An arginine in a loop near the C-terminus marked out the site on the target, a toxin from Bacteroidota. In the starting complex with an antibody Fv, aspartates of the heavy chain (HC) and the backbone of the light chain (LC) converged on it. All structures and binding effects described here were computed, and none was measured.

Target sequence: MTKEEVELFLQEFRAKISANIGGVGIIIKRERTANLQTMLDLELTNVTVREHLKNLSYKDYYKGPAKDSNGGADLWEFGKKIKNKEIYIKITLGSFGKPVICISFHYPVRPIKYPLK

Starting Fv: VH: QVQLVETGGGLVQPGGSLRLSCEASEIIIEDYDMTWVRQAPGKGLEWVSLIDSNGDISLSDSLKGRFTVSRDNSKNTMNLEMNSLRAGDTAVYYCARDGDISDYAMDVWGQGTTVTVSS VL: AIQLTQSPSSLSASVGDRVTITCQATHDIIIEANWYQQKPGKAPKLLIYDTNSLQTGVPSRFSGSGFGTTFTFTISSLQPEDIATYFCHQPIYNGTIFGPGTKVEIK

Predicted complex (target, then binder):
Amino acid sequence: MTKEEVELFLQEFRAKISANIGGVGIIIKRERTANLQTMLDLELTNVTVREHLKNLSYKDYYKGPAKDSNGGADLWEFGKKIKNKEIYIKITLGSFGKPVICISFHYPVRPIKYPLK
Amino acid sequence: QVQLVETGGGLVQPGGSLRLSCEASEIIIEDYDMTWVRQAPGKGLEWVSLIDSNGDISLSDSLKGRFTVSRDNSKNTMNLEMNSLRAGDTAVYYCARDGDISDYAMDVWGQGTTVTVSS
Amino acid sequence: AIQLTQSPSSLSASVGDRVTITCQATHDIIIEANWYQQKPGKAPKLLIYDTNSLQTGVPSRFSGSGFGTTFTFTISSLQPEDIATYFCHQPIYNGTIFGPGTKVEIK
Repeated sequence: MTKEEVELFLQEFRAKISANIGGVGIIIKRERTANLQTMLDLELTNVTVREHLKNLSYKDYYKGPAKDSNGGADLWEFGKKIKNKEIYIKITLGSFGKPVICISFHYPVRPIKYPLK
Repeated sequence: QVQLVETGGGLVQPGGSLRLSCEASEIIIEDYDMTWVRQAPGKGLEWVSLIDSNGDISLSDSLKGRFTVSRDNSKNTMNLEMNSLRAGDTAVYYCARDGDISDYAMDVWGQGTTVTVSS
Repeated sequence: AIQLTQSPSSLSASVGDRVTITCQATHDIIIEANWYQQKPGKAPKLLIYDTNSLQTGVPSRFSGSGFGTTFTFTISSLQPEDIATYFCHQPIYNGTIFGPGTKVEIK
């Protein structure tokens, strides 16, 4: 992936959040308990996580797009230092007319690479 | 449809070597974390090694220096080189797809190949 | 180093019974717990991923829950085909670990 391709994705991602697509703009996947654990550990709220995700840059890019094994929209992977901890982030644009989804927001279990940094 | 097939098991003497191969079909193994897991007779599952989609290798601490894992993307195979084999290495060796990029769970397993280390 | 324990190590129950297996990590914040079923002579099969998510094709009588260091696996109504050993599993940084397994039998 090039810088331009990642920036195009992030632009669309941020646009859906800012426009509150699907009412809320973004859903953080609650079914993944590690997301909640990480938010509690770092004293983050849905609002503060939303702002961190809107501030993703191409330098935070790790991998993607990749097919979702559950048949959803393509998956994109990022890493970002938040409160001095490296956080693994997986996001998707979701379906048309529905919010974007943050599938993963937790401590990494594999090394994150930053090919555009 | 997605299948993993292990080969290369057999009987070997202590101190010997074997090479196991895991061939994948219907997926490109380069896109996934791929894992070797072993199970000694009557025992539980024990992690052996992992090669992630970046090509970074991790091995169980107890097996470092004796085992090596590699991936051949042109053949869509993962390999486990086992050296200085001991009786304690006797097990069924499974390859597994370790996580869809979101899950870190092993959703596809091979049938396993049996390694017996016996004098 | 992180270890997983499971309790009980084995159990025997009647068809229709609720079965509960507990997996405990010795320390650290766990990312997720996964559960596998292994029948004699077969490879393990993923049932539950991400602590409480049911793998495609797995019957709804299987469920998982947990938070922190303690995770639970439940069969709401045990069936004859559920005779197996069940393993909990946790990813760790640059590796993974398994619990010792729980053997489930029918009376």

Numbering is sequential along each chain; antibody residues carry HC or LC, and unprefixed residues belong to the target. The arginine, Arg110, formed salt bridges with HC Asp33 and HC Asp98. Nearby, HC Asp56 paired with Lys113 and CDR-L3 lay against Val109 and Pro111, while framework residue LC Phe67 rested on the helix spanning Thr33 to Leu40. Each step was made from the running best and compared with it.

Step 1 combined HC Asp56His, HC Asp103Leu and LC Gly95Asp, and predicted affinity fell sharply. The variant could not be placed reliably on the target. Previously, HC Asp56 had paired with Lys113, HC Asp103 had grazed Arg32, and the LC Gly95 backbone had hydrogen-bonded to Arg110. Removing acids from a basic surface may have been costly, but the mutations could not be judged separately.

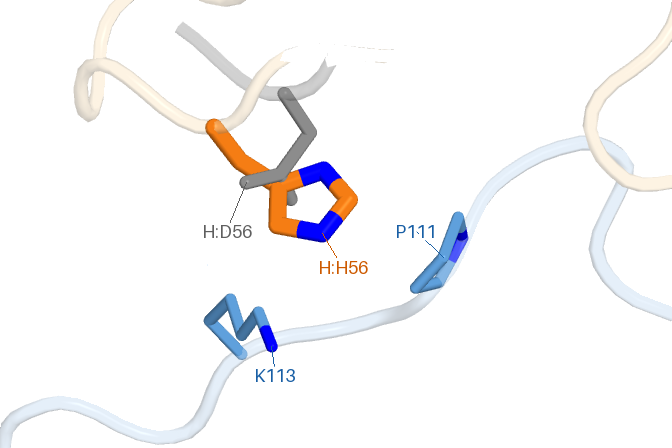
HC Asp56His is shown with Pro111 and Lys113, with the old side chain gray, the new one orange and target residues blue. Each close-up shows one of several predicted models, with close polar atoms joined by dashes; the description keeps to bonds found in a majority of the models.

In step 2, LC Tyr93Trp in CDR-L3 raised predicted affinity. The tyrosine had packed against Val109 alone, whereas the tryptophan covered Pro108, Val109, Arg110 and Pro111. Its broader ring probably suited the nonpolar faces of this proline-rich loop. The variant became the running best.

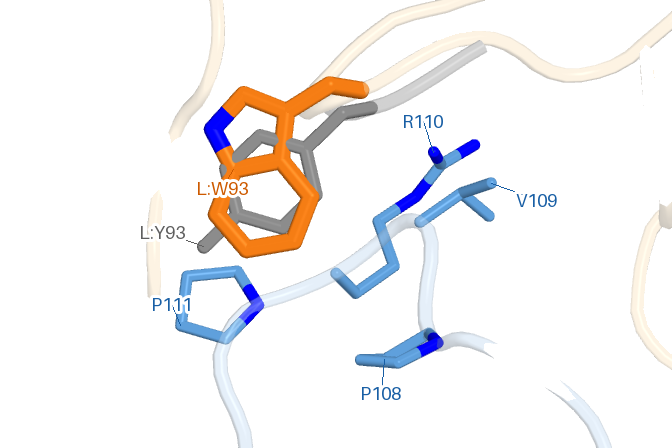
LC Tyr93Trp is shown with Pro108, Val109, Arg110 and Pro111.

Step 3 introduced HC Asp100Asn, HC Tyr104Trp and LC Asp50Glu, with a positive predicted effect. In CDR-H3, HC Asp100 had hydrogen-bonded to Ser69 but sat close to the like charge of Asp68. The neutral asparagine presumably relieved that repulsion, and it bonded to the Lys67 backbone instead. HC Trp104 retained the tyrosine's packing on Val109 and Arg110. In CDR-L2, the longer LC Glu50 kept the salt bridge with Arg32 and also reached Lys29. All three were carried forward, their individual contributions unresolved.

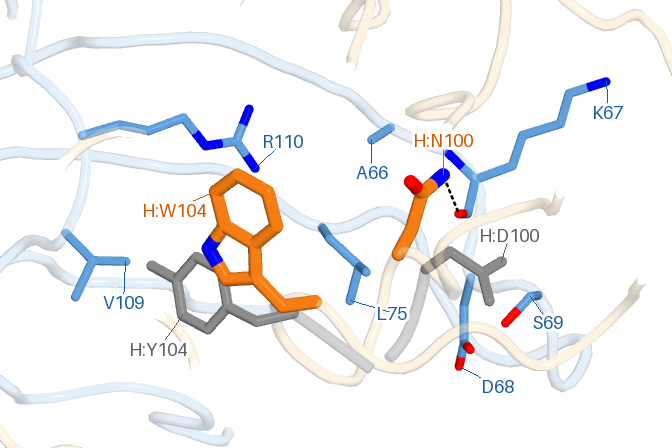
HC Asp100Asn and HC Tyr104Trp are shown with target residues including Lys67, Asp68, Ser69, Val109 and Arg110.

With HC Asp56Thr, HC Met106Leu and LC Ile31Ser in step 4, predicted affinity fell. The uncharged threonine in CDR-H2 gave up the salt bridge to Lys113, and the small serine in CDR-L1 lost the isoleucine's packing against His106 and Val109. HC position 106 made no lasting contact with either side chain. Either loss could have contributed, and the set was dropped.

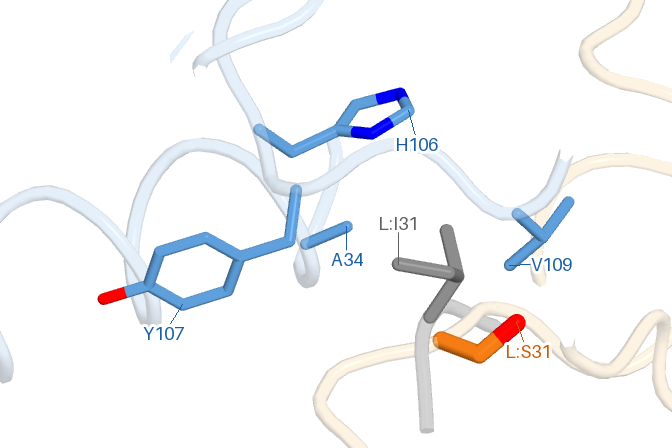
LC Ile31Ser is shown with Ala34, His106, Tyr107 and Val109.

The predicted effect of step 5, comprising HC Gly99Asn, LC Ile31Arg and LC Gly95Asp, was negative. HC Asn99 gained a hydrogen bond to Ser69, and LC Arg31 exchanged His106 and Val109 for packing on Gln37 and a salt bridge with Asp41. LC Asp95 made no stable contact. Elsewhere, HC Asp52 lost its pairing with Arg110 and HC Ile101 its packing on Ile103, so the new polar contacts may have come at the expense of the existing fit.

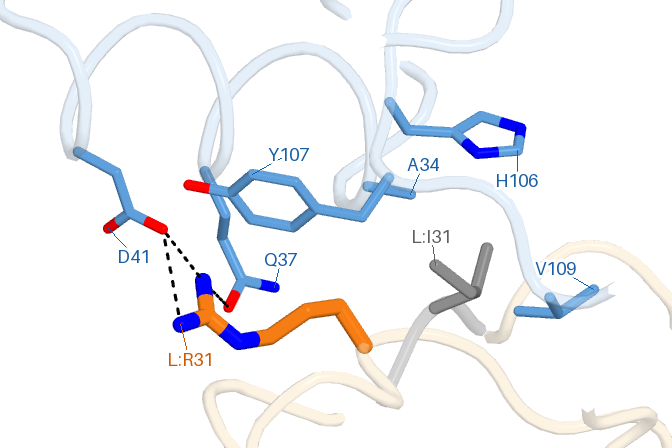
LC Ile31Arg is shown with target residues including Gln37, Asp41, His106 and Val109.

Step 6 tested LC Trp93Ala alone, and predicted affinity fell. The methyl group only brushed the loop that the tryptophan had covered, and HC Asp33 and HC Asp52 lost their salt bridges with Arg110. The large ring therefore appeared to supply packing and perhaps to steady the neighbouring charge pairs. The tryptophan was retained.

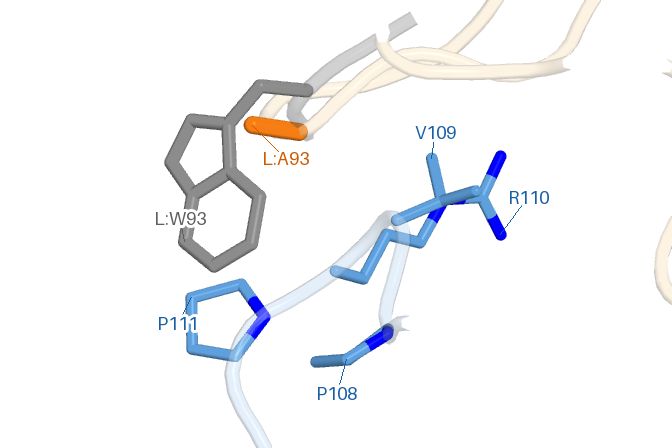
LC Trp93Ala is shown with the loop from Pro108 to Pro111.

LC Thr51Ser, in step 7, left predicted affinity essentially unchanged. This CDR-L2 threonine had only skimmed Thr33, and the serine made no persistent contact, suggesting that the lost methyl group mattered little. The running best stood.

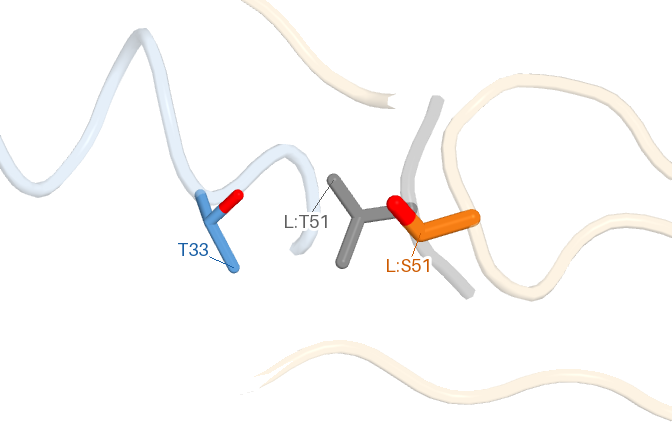
LC Thr51Ser is shown with Thr33.

In step 8, the predicted effect of LC Ile29Pro was neutral. The CDR-L1 isoleucine had lain at the fringe of Tyr107, Pro108 and Val109, and the proline did not engage them. There was apparently little to lose here, and the mutation was not kept.

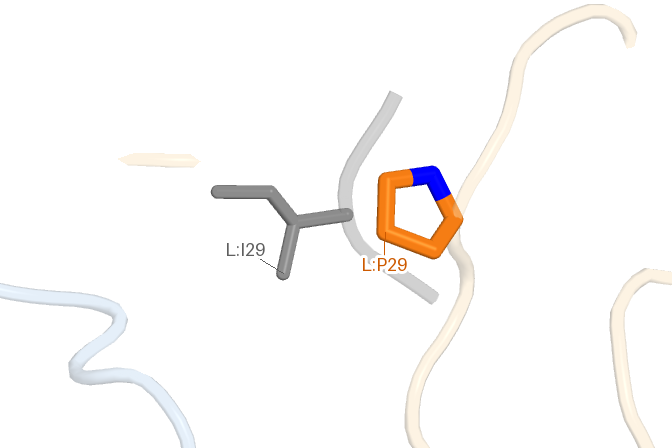
LC Ile29Pro is shown with the old binder laid onto the new pose and no target residue close enough to draw.

Step 9 brought together HC Met106Leu, LC Ile31Ser and LC Glu32Pro, and predicted affinity rose. The local contacts did not explain this: LC Ser31 again lost the packing on His106 and Val109, LC Pro32 traded a salt bridge with Arg32 for a glancing contact with Ala34, and HC Leu106 stayed off the target. Proline may have reshaped CDR-L1 and shifted the pose, since hydrogen bonds appeared from HC Ser53 to Lys63, HC Asn54 to Tyr62 and HC Asn100 to the Ser69 backbone. Step 4 had shared two of these mutations, so the contrast pointed to a benefit from LC Glu32Pro, a cost from HC Asp56Thr, or both. This variant became the running best.

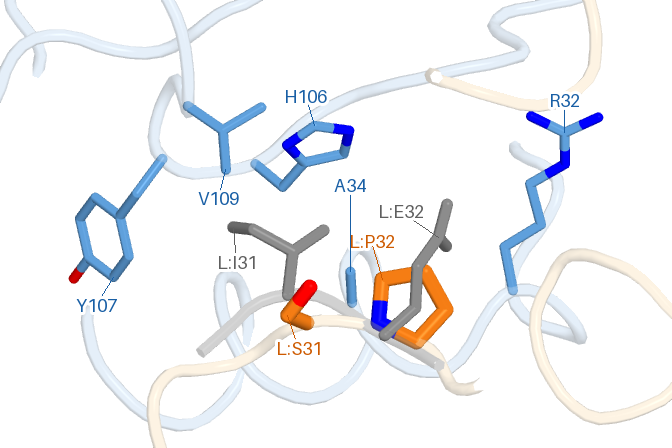
LC Ile31Ser and LC Glu32Pro are shown with Arg32, Ala34, His106, Tyr107 and Val109.

For HC Ile101Trp, LC Ile30Asn and LC Gln55Phe in step 10, the predicted effect was negative. The tryptophan in CDR-H3 still met Leu75 and Ile103 but lost the isoleucine's packing on Asp68 and Asn70. LC Asn30 kept Tyr107 while releasing Ala34 and Gln37, and LC Phe55 lost a marginal contact with Asn70. Both isoleucines seemed to fit better than their replacements, although neither was tested alone.

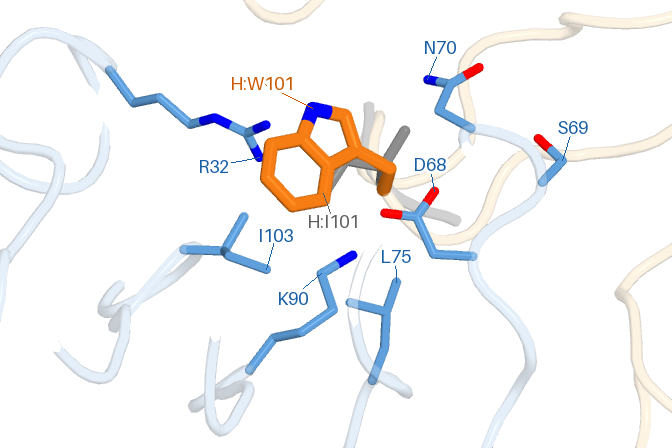
HC Ile101Trp is shown with target residues including Asp68, Asn70, Leu75 and Ile103.

Step 11 comprised HC Asp33Leu, HC Asp103Asn and LC Ile30Leu, and predicted affinity fell steeply. No dependable pose emerged. In the running best, HC Asp33 had paired with Arg110, HC Asp103 with Arg32 and Lys90, and LC Ile30 had packed against Ala34, Gln37 and Tyr107. Neutralizing both acids was a plausible cause, though a contribution from the leucine at LC position 30 could not be excluded.

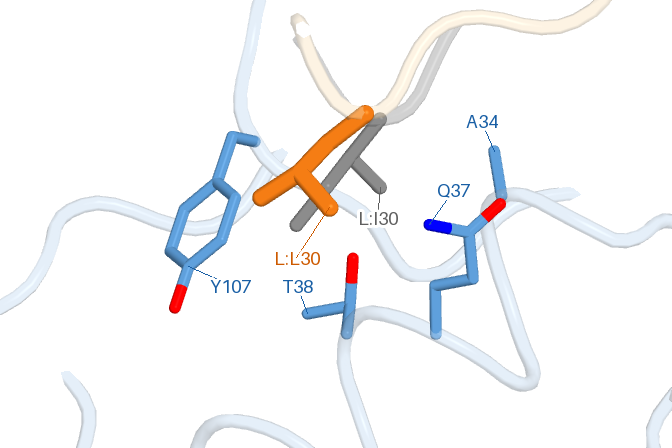
LC Ile30Leu is shown with Ala34, Gln37, Thr38 and Tyr107, with the variant laid onto the earlier design's pose.

HC Asp103Thr, the sole mutation of step 12, had a strongly negative predicted effect. This CDR-H3 aspartate had bridged Arg32 and Lys90 while hydrogen-bonding to Ser104 and His106; the threonine merely grazed His106 and Val109. A hydroxyl evidently could not replace a carboxylate among these basic and polar groups, consistent with steps 1 and 11, which had also removed it.

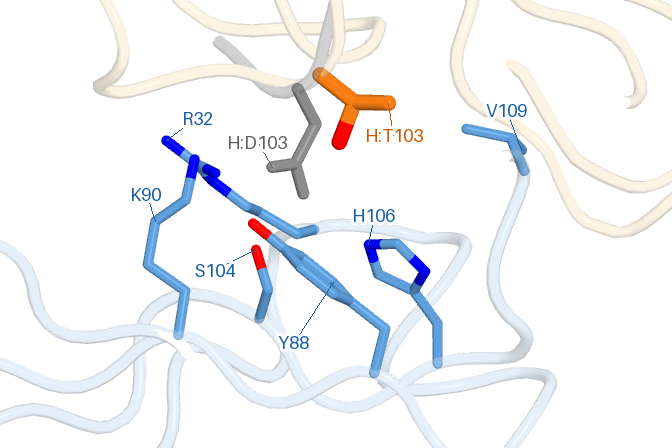
HC Asp103Thr is shown with target residues including Arg32, Lys90, Ser104 and His106.

Predicted affinity after HC Asp56Val, HC Gly99Ala and LC Gly95Pro in step 13 fell markedly. The valine could not form the Lys113 salt bridge, the proline lost the backbone hydrogen bond to Arg110, and the alanine, like the glycine, scarcely met Ser69. Every replacement of HC Asp56 or LC Gly95 had accompanied a predicted loss, but always alongside other mutations.

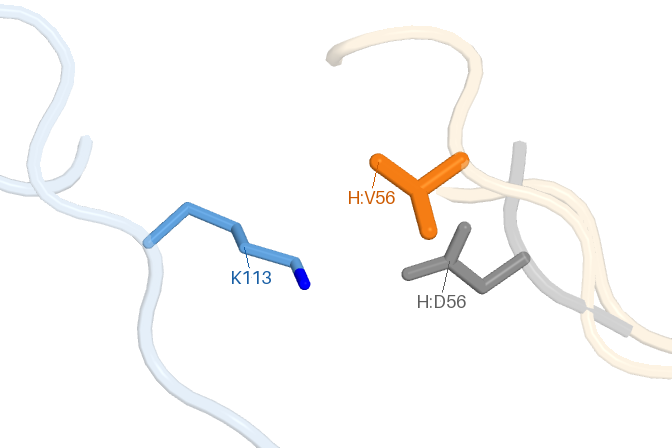
HC Asp56Val is shown with Lys113.

Step 14 joined HC Asp52Asn, LC Thr51Ile and LC Trp93Leu, for a large negative predicted effect. HC position 52 remained marginal to Pro111, and LC Ile51 gained packing on Thr33. LC Leu93, however, kept only a faint contact with Val109, and the backbone hydrogen bond from LC Asn94 to Val109 disappeared. Together with steps 2 and 6, this suggested that the loop favored a broad ring over an aliphatic side chain.

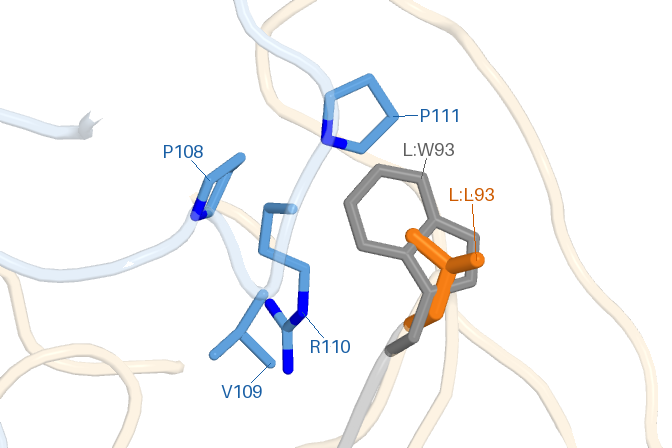
LC Trp93Leu is shown with Pro108, Val109, Arg110 and Pro111.

In step 15, HC Ile101Gln, LC Pro91His and LC Ile92Leu lowered predicted affinity substantially. The polar glutamine kept Asn70 and the backbone bond to Arg32 but lost Asp68 and the nonpolar Leu75 and Ile103. LC His91 gained packing on Val109, whereas LC Leu92 lost the backbone hydrogen bond to Arg110 and LC Trp93 slipped off Pro108. Weaker hydrophobic packing and a disturbed CDR-L3 may both have contributed.

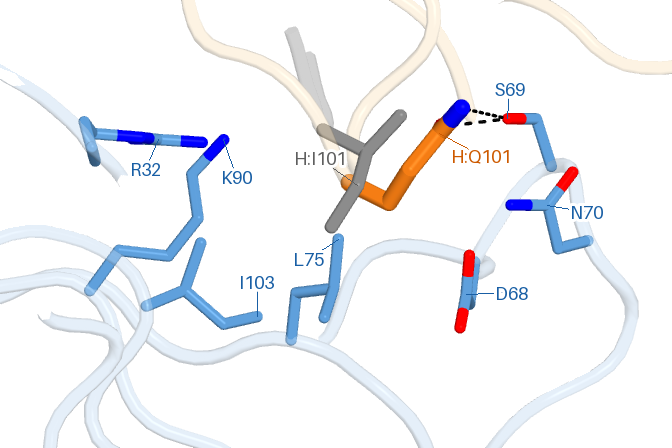
HC Ile101Gln is shown with target residues including Arg32, Asp68, Asn70, Leu75 and Ile103.

The best design overall came from step 9. It carried HC Asp100Asn, Tyr104Trp and Met106Leu with LC Ile31Ser, Glu32Pro, Asp50Glu and Tyr93Trp. Its interface was modelled confidently, and its predicted affinity was far above that of the starting Fv.

Final Fv: VH: QVQLVETGGGLVQPGGSLRLSCEASEIIIEDYDMTWVRQAPGKGLEWVSLIDSNGDISLSDSLKGRFTVSRDNSKNTMNLEMNSLRAGDTAVYYCARDGNISDWALDVWGQGTTVTVSS VL: AIQLTQSPSSLSASVGDRVTITCQATHDIISPANWYQQKPGKAPKLLIYETNSLQTGVPSRFSGSGFGTTFTFTISSLQPEDIATYFCHQPIWNGTIFGPGTKVEIK

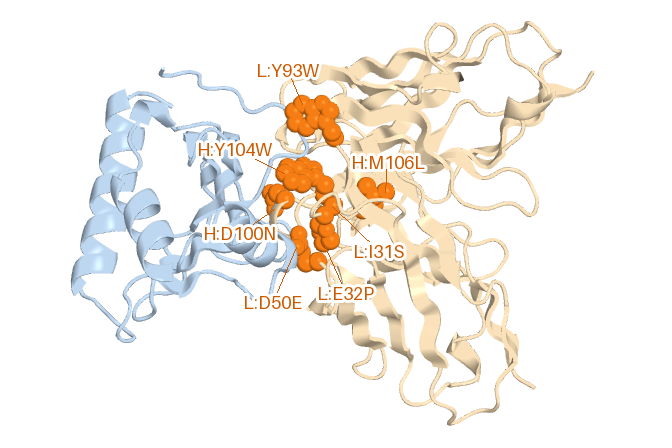
The whole final complex is shown with the target pale blue, the binder pale orange and side chains that differ from the start as orange spheres.

Overall, the predictions favored carboxylates facing the target's basic residues and well-fitted nonpolar side chains beside them. The clearest preferences, each isolated by single mutations, were aspartate at HC 103, between Arg32 and Lys90, and tryptophan at LC 93, across Pro108 to Pro111. Less direct evidence supported acids at HC 33 and HC 98 for Arg110, HC 56 for Lys113 and LC 50 for Arg32. It also supported a neutral amide at HC 100 near Asp68, an aromatic ring at HC 104 over Val109, isoleucine at HC 101 against Leu75 and Ile103, and isoleucine at LC 30 against Ala34, Gln37 and Tyr107. LC 29 and LC 51 tolerated the single substitutions tried. The predictions argued against neutralizing the paired acids, shrinking LC Trp93, or altering LC Ile92 and LC Gly95, whose backbones held Arg110.